# Designing a minibinder for a DMP19 domain protein

Let's begin with an asparagine on a target helix, which meets a loop of our binder backbone to backbone. It belongs to the DNA mimic protein DMP19 C-terminal domain-containing protein from Methylobacterium.

Here is the target: MPRLIVPFPSDADMADDDSVVENFFDSVHSYLDRHVHDTDRSIAETDCPEIEVCQALFYEAQINNGGHIQFVCNTNDDEETYRAVASGLMRVGARRHLAVLLDFVEWRRGNPALMHGMLRQPDPYQGPHRPFFDRCDDAFFAESEARISRYAADWIRSSVHVAQVPIEEYLDYKAGRRSHTLL

And our 72-residue starting binder: MSLLRARELTREERREKHEEAHRIIKYAAKNFSREEAKEAFERLDEEAIENGGVLPFNPDTLFKRYVLLKAR

Here is the predicted structure of the unmutated complex.
Amino acid sequence: MPRLIVPFPSDADMADDDSVVENFFDSVHSYLDRHVHDTDRSIAETDCPEIEVCQALFYEAQINNGGHIQFVCNTNDDEETYRAVASGLMRVGARRHLAVLLDFVEWRRGNPALMHGMLRQPDPYQGPHRPFFDRCDDAFFAESEARISRYAADWIRSSVHVAQVPIEEYLDYKAGRRSHTLL
Amino acid sequence: MSLLRARELTREERREKHEEAHRIIKYAAKNFSREEAKEAFERLDEEAIENGGVLPFNPDTLFKRYVLLKAR
């Protein structure tokens, strides 16, 4: 991943954790959309801090919306996704959320029949796997005092090139008319 | 993106959202061919995004559940 710029239209937006993570996510994915077809290597095979932090943010969004069942179903129980999320959580310092994910990953590796049953069931929210998934969700939300997005925003502000730009330039970035790559 | 700003839902809200997703899959299994279902799920996801909402399942996940249900 080359060095990216994360543009903002105001200092207030740069101070807002939700704005910071959204603009970061957009900057990374704008680059990937332009370059995913330029290499033979999969993105998951690339050791990339920015992708790993984006995966941690995606994990939070999935759990907020539909819990670990939603996350697993939408990612097709992909081990590389779990590795990338774990690396992103570790990188931003979200240690308690990392512990929740690692407990889930250990359990699913030990319960292949339950995972297989869930993934082949038309309604994955029904079945004998539910009590464990519910406990994972409960453990995740017990850490609500420190959101993954807060950890990620702090990391982004300190580790990525963030810059306030004139509104016209900001709109050019959002419309895809300006590259997020620093030269 | 609205995806990253999904607010924390209560257990009941997540259950209701999931039950709606399952009703959508059941309707499609009863009324749509495979190609109709695939197109419908993609359109549904696009409409949710435009309205600031997020479906629990992406179109590929919805389609996998459709196939499983239709086979029964």

That asparagine is target N64, and its backbone partner is binder L9. Every structure and outcome here comes from computation rather than experiment. We compare each candidate with the baseline, the best design so far.

## 1. E8→R/P56→Y

The predicted binding of E8→R/P56→Y far outperforms the starting design's. Both are loop positions. Binder R8 rests against target F141, as the glutamate does. Binder Y56 trades proline's backbone hydrogen bond to target Q70 for packing against G66 and Q70 and a bond to the G66 backbone. The larger ring plausibly helps, though neither substitution is isolated. We carry both forward.

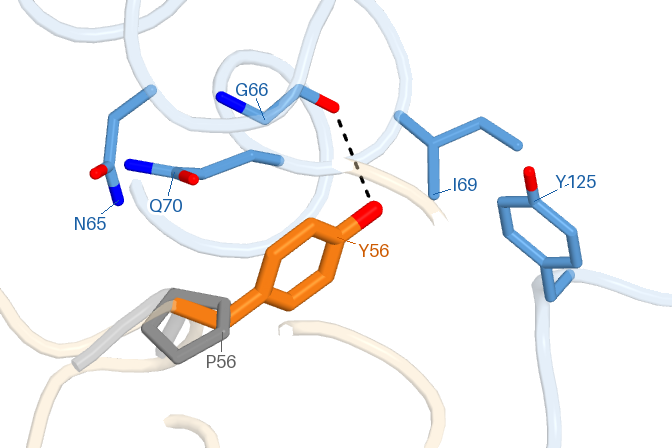
Binder P56→Y near target G66 and Q70, with the old side chain gray, the new orange and target residues blue. Throughout, dashed lines are the polar contacts of just the one model drawn; the text counts only contacts that most of the models share.

## 2. L9→S/K17→A

So, L9→S/K17→A versus the baseline: the candidate is predicted to bind more weakly. Serine preserves the loop's backbone pairing with target N64, but both shortened side chains stop packing against target N65, which may explain the decline.

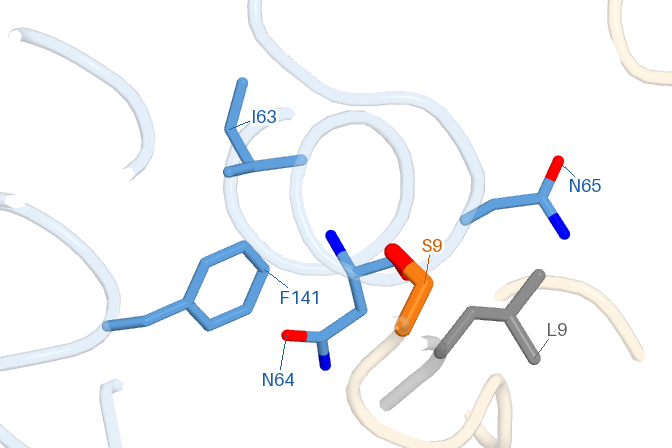
Binder L9→S beside target N64 and N65.

## 3. K17→Y/H22→R

The K17→Y/H22→R pair severely compromises predicted affinity. On the binder's first helix, Y17 only grazes target N65, while R22 exchanges packing for a salt bridge with target D123. Binder L4 also leaves its hydrophobic patch. The new bridge apparently cannot offset these losses.

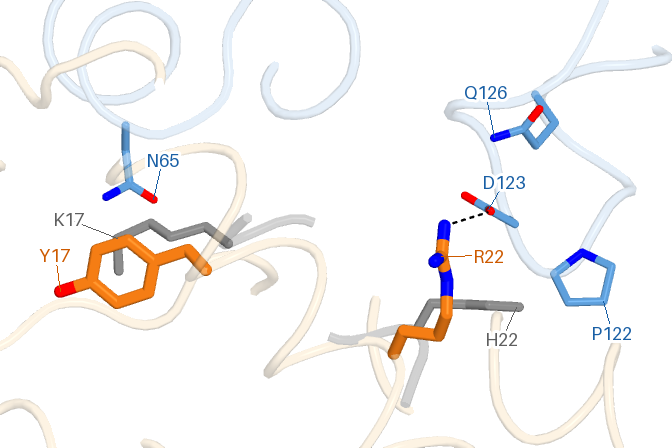
Binder K17→Y/H22→R with target N65, P122 and D123.

## 4. R5→K/L9→I

One would expect R5→K/L9→I to bind far more weakly than the baseline. Binder K5 gains a salt bridge with target E22. Binder I9 still touches target N65 but loses the backbone pairing with N64; perhaps branching so near the main chain distorts this loop.

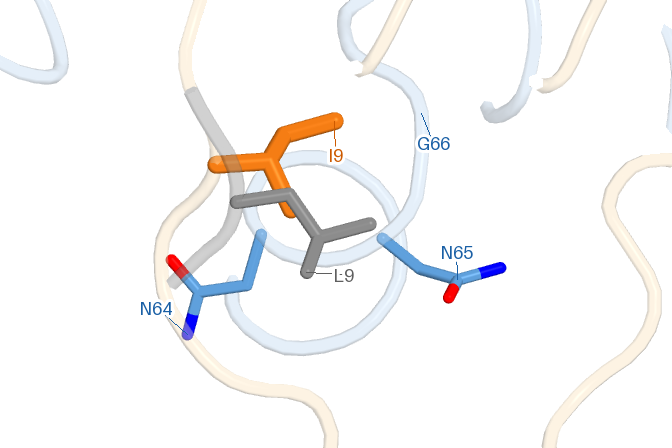
Binder L9→I beside target N64, N65 and G66.

## 5. L4→I/F57→N

In this binder, L4→I/F57→N sharply reduces modelled binding. Binder I4 keeps leucine's contacts with target V21, F25 and L57. At binder loop position 57, however, the small, polar asparagine loses the ring's packing against target C73 and P124, the likelier cause.

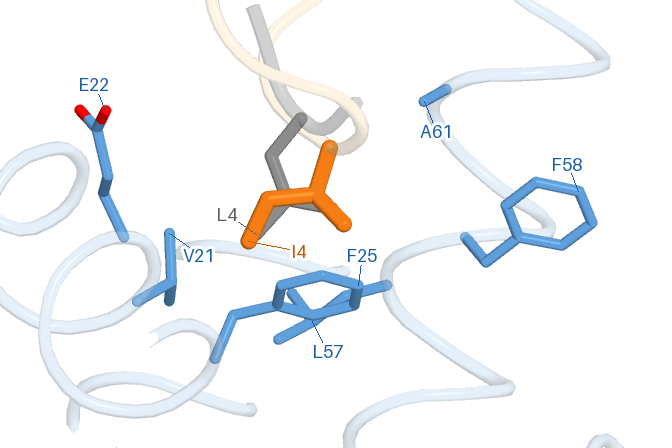
Binder L4→I among target V21, F25 and L57.

## 6. R8→M/R11→Y

We alter the binder by R8→M/R11→Y, and its predicted grip loosens greatly. In the baseline, first-helix R11 forms salt bridges with target D134 and D138. The candidate sits differently, its M8 near target H29 and its Y11 against target F58. Losing that charge pairing may unseat it.

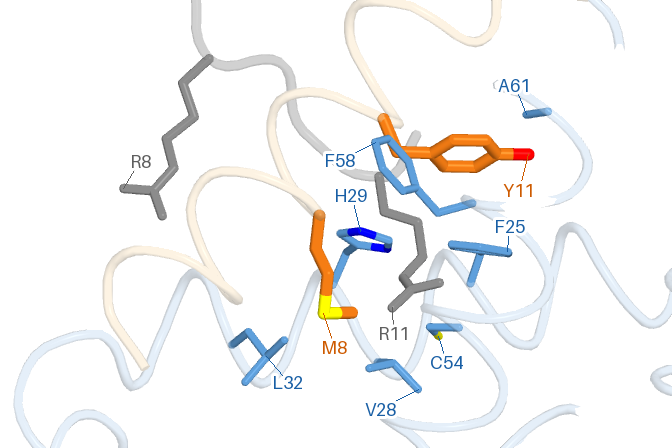
Binder R8→M/R11→Y near target H29 and F58, with the old binder laid onto the new pose.

## 7. R5→N/T61→Y

The computed binding of R5→N/T61→Y falls far below the baseline's. Binder position 5 remains marginal. On the third helix, T61 hydrogen-bonds to target N74 and the C73 backbone, whereas tyrosine merely leans on C73. This spot seems to suit a hydroxyl with a short reach.

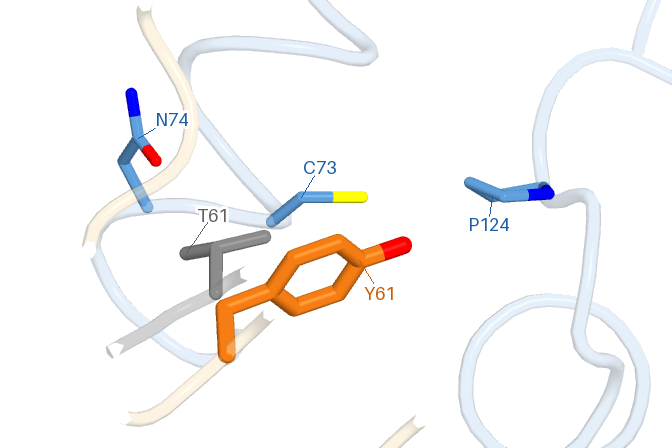
Binder T61→Y beside target C73 and N74.

## 8. L4→I/V54→M

Now L4→I/V54→M versus the baseline: the candidate is predicted to bind tighter. Binder I4 covers the same hydrophobic patch as leucine. Loop residue M54 keeps valine's packing against target N65 and adds a hydrogen bond to it from its own backbone, a possible source of the gain. Both substitutions join the baseline.

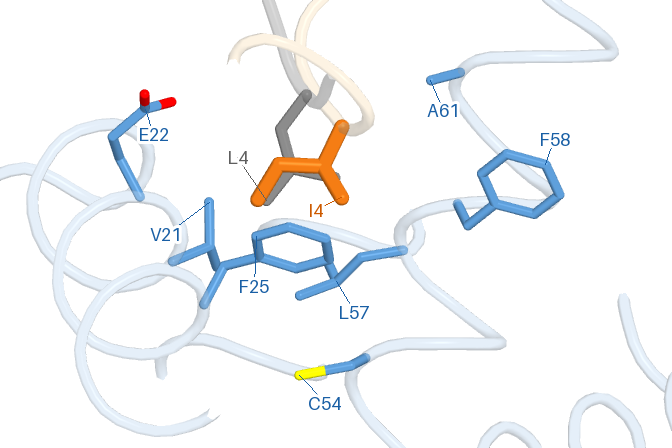
Binder L4→I with target V21, F25 and L57.

## 9. H22→R/N51→K

The H22→R/N51→K pair leaves predicted affinity about the same. Arginine only brushes target D123, where histidine lies against it. Position 51, on the binder's second helix, makes no lasting contact either way. We keep the baseline.

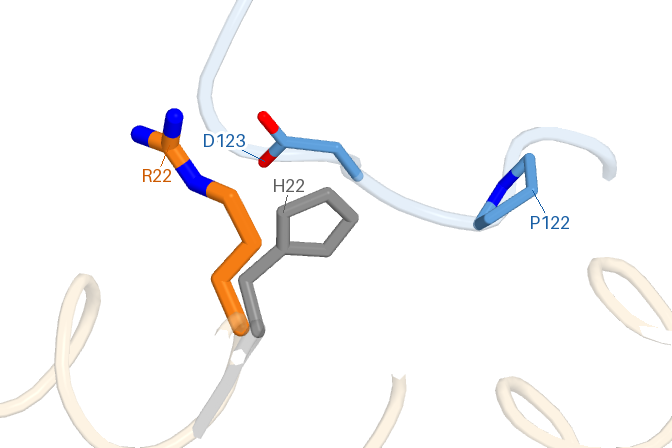
Binder H22→R beside target P122 and D123.

## 10. H22→R/R65→L

We would expect H22→R/R65→L to bind much more weakly than the baseline. The candidate cannot be placed reliably, so its contacts are unknown. In the baseline, third-helix R65 touches target P122 and hydrogen-bonds to the target's L119 backbone. Leucine's side chain cannot donate that bond, making it our main suspect.

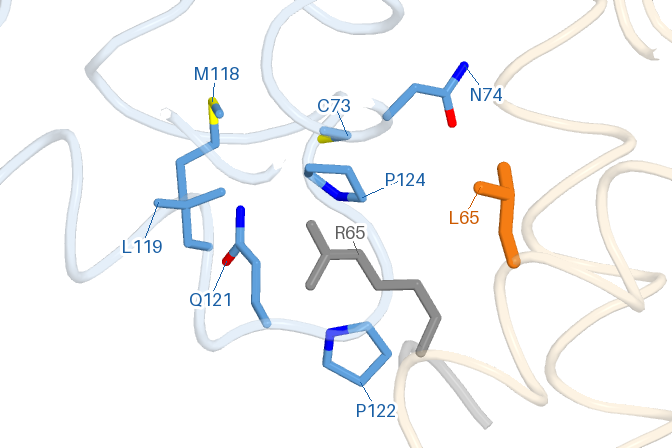
Binder R65→L, laid onto the baseline's pose, near target L119 and P122.

## 11. R7→P/R65→L

Here, R7→P/R65→L greatly reduces predicted binding. Again, no trustworthy placement emerges. Binder loop residue R7 only skims target N64 and N65 in the baseline, so suspicion falls on the recurring loss of binder R65, although proline could contribute.

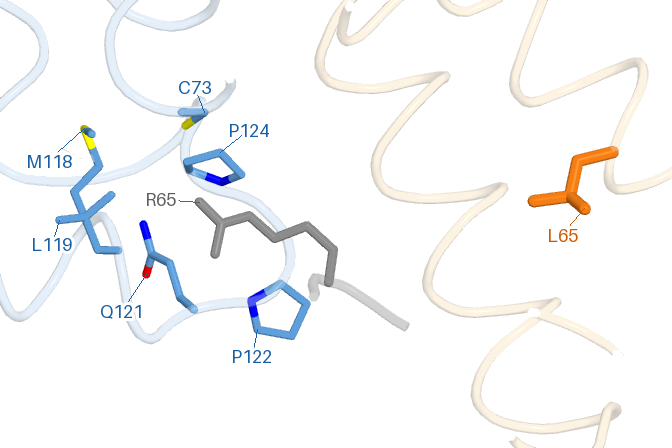
Binder R65→L, overlaid on the baseline's pose, with target L119, Q121 and P122.

## 12. H22→R/R72→Q

We alter the binder by H22→R/R72→Q, and its modelled grip stays much as it was. Binder R22 forms a salt bridge with target D123, without evident benefit. The terminal glutamine touches target P122 as arginine does, suggesting that charge is dispensable there. The baseline stands.

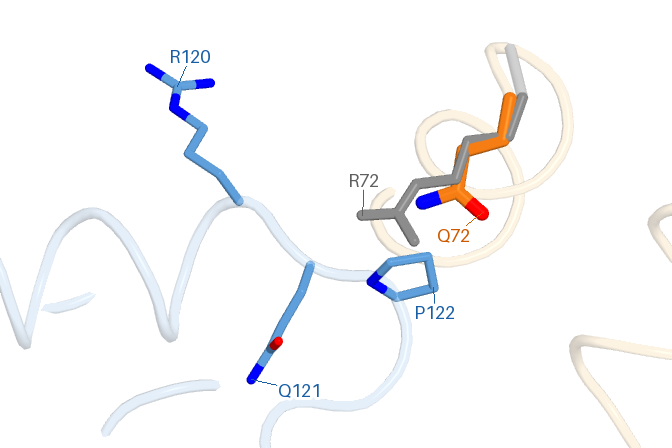
Binder R72→Q near target R120, Q121 and P122.

## 13. R8→N/R15→Y

In predicted binding, R8→N/R15→Y underperforms the baseline by a wide margin. First-helix Y15 stays against target Y125 and adds a hydrogen bond to target R130. But binder N8 lets go of target F141 and S144, and binder I4 leaves its patch. A loosened N-terminal loop may be responsible.

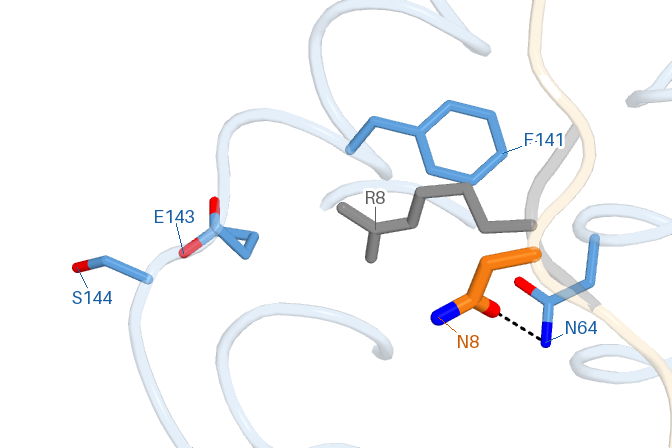
Binder R8→N with target N64, F141 and S144.

## 14. H22→R/I49→E

So, H22→R/I49→E versus the baseline: they are predicted to bind about equally. Binder R22 scarcely reaches target D123. Second-helix position 49 has no stable target contact before or after, presumably why a charge is tolerated. Neither substitution is kept.

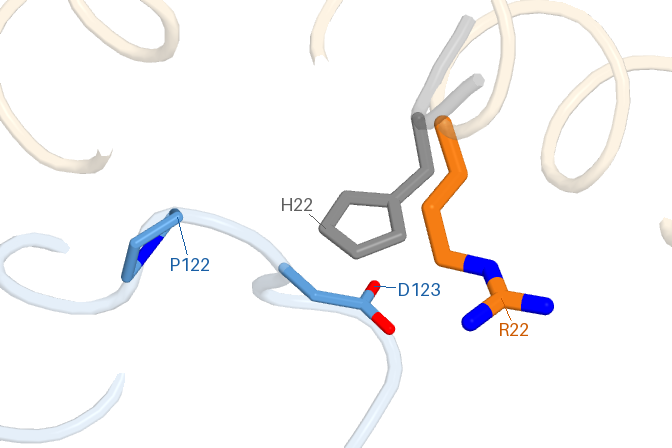
Binder H22→R near target P122 and D123.

## 15. R7→P/H22→R

The R7→P/H22→R pair essentially spares predicted affinity, and the baseline stays. Proline skims target N64 and N65 just as arginine does, while binder R22 pairs with target D123. Since both are tolerated together, R65→L probably explains candidates 10 and 11.

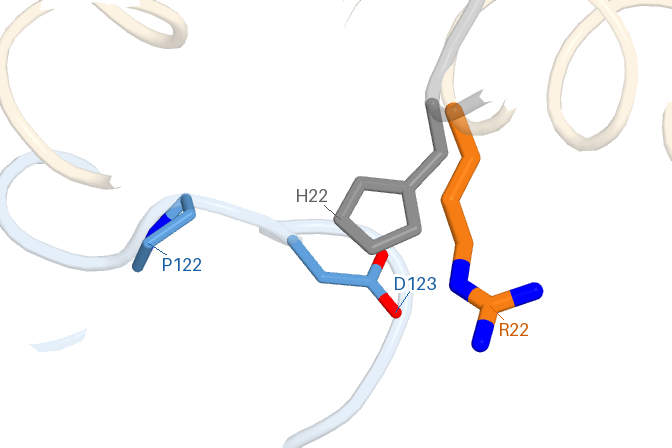
Binder H22→R alongside target P122 and D123.

## 16. R8→Y/H18→Q

One would expect R8→Y/H18→Q to bind more weakly than the baseline. Binder Y8 keeps target F141 but loses S144. First-helix Q18 still touches target Y125 but lacks histidine's hydrogen bond to target D123. Either loss could matter.

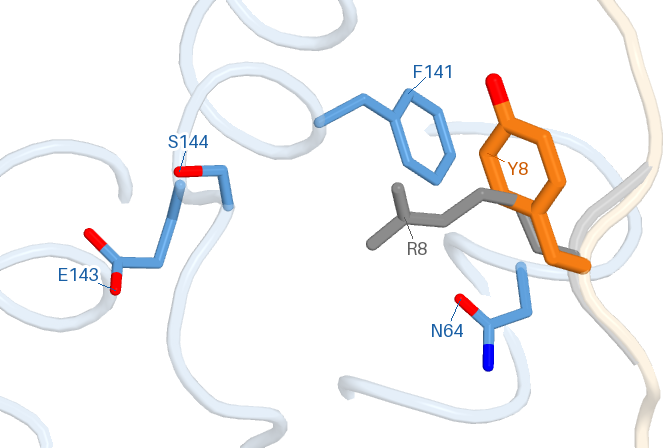
Binder R8→Y near target F141 and S144.

## What this target wants

The best design is candidate 8, carrying L4→I/E8→R/V54→M/P56→Y. It is predicted to bind far better than the start, with a confidently modelled interface.

Its sequence is: MSLIRARRLTREERREKHEEAHRIIKYAAKNFSREEAKEAFERLDEEAIENGGMLYFNPDTLFKRYVLLKAR

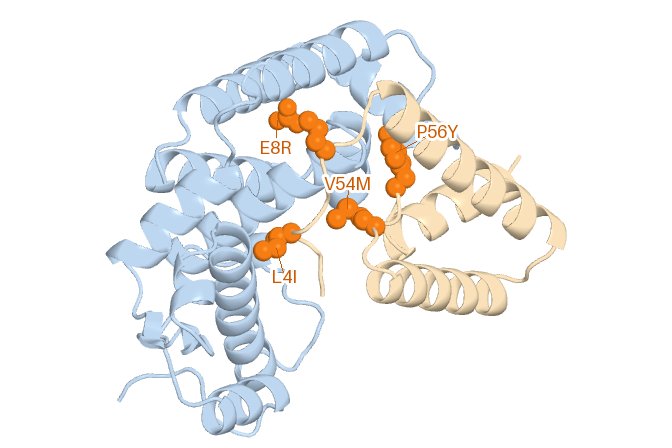
The final complex, target pale blue and binder pale orange, with side chains that differ from the start as orange spheres.

Because substitutions come in pairs, our lessons about single positions are inferences. In the binder's N-terminal loop, the predictions favor isoleucine or leucine at 4 against target V21, F25 and L57, a long arginine at 8 along target F141, and leucine at 9 to meet target N64 and N65. On the first helix, they favor R11 opposite target D134 and D138, K17 against target N65, and H18 bonded to target D123.

Further along, they favor the binder's large M54, Y56 and F57 covering the surface from target N65 to C73 and P124, then its T61 and R65 donating hydrogen bonds to the target backbone.

Binder positions 7, 22, 49, 51 and 72 appear to tolerate the substitutions tried, without gain. The predictions argue against shortening the side chains around target N65, disturbing the backbone pairing with target N64, removing the ring at binder 57, or giving up the polar contacts of binder R11, T61 and R65.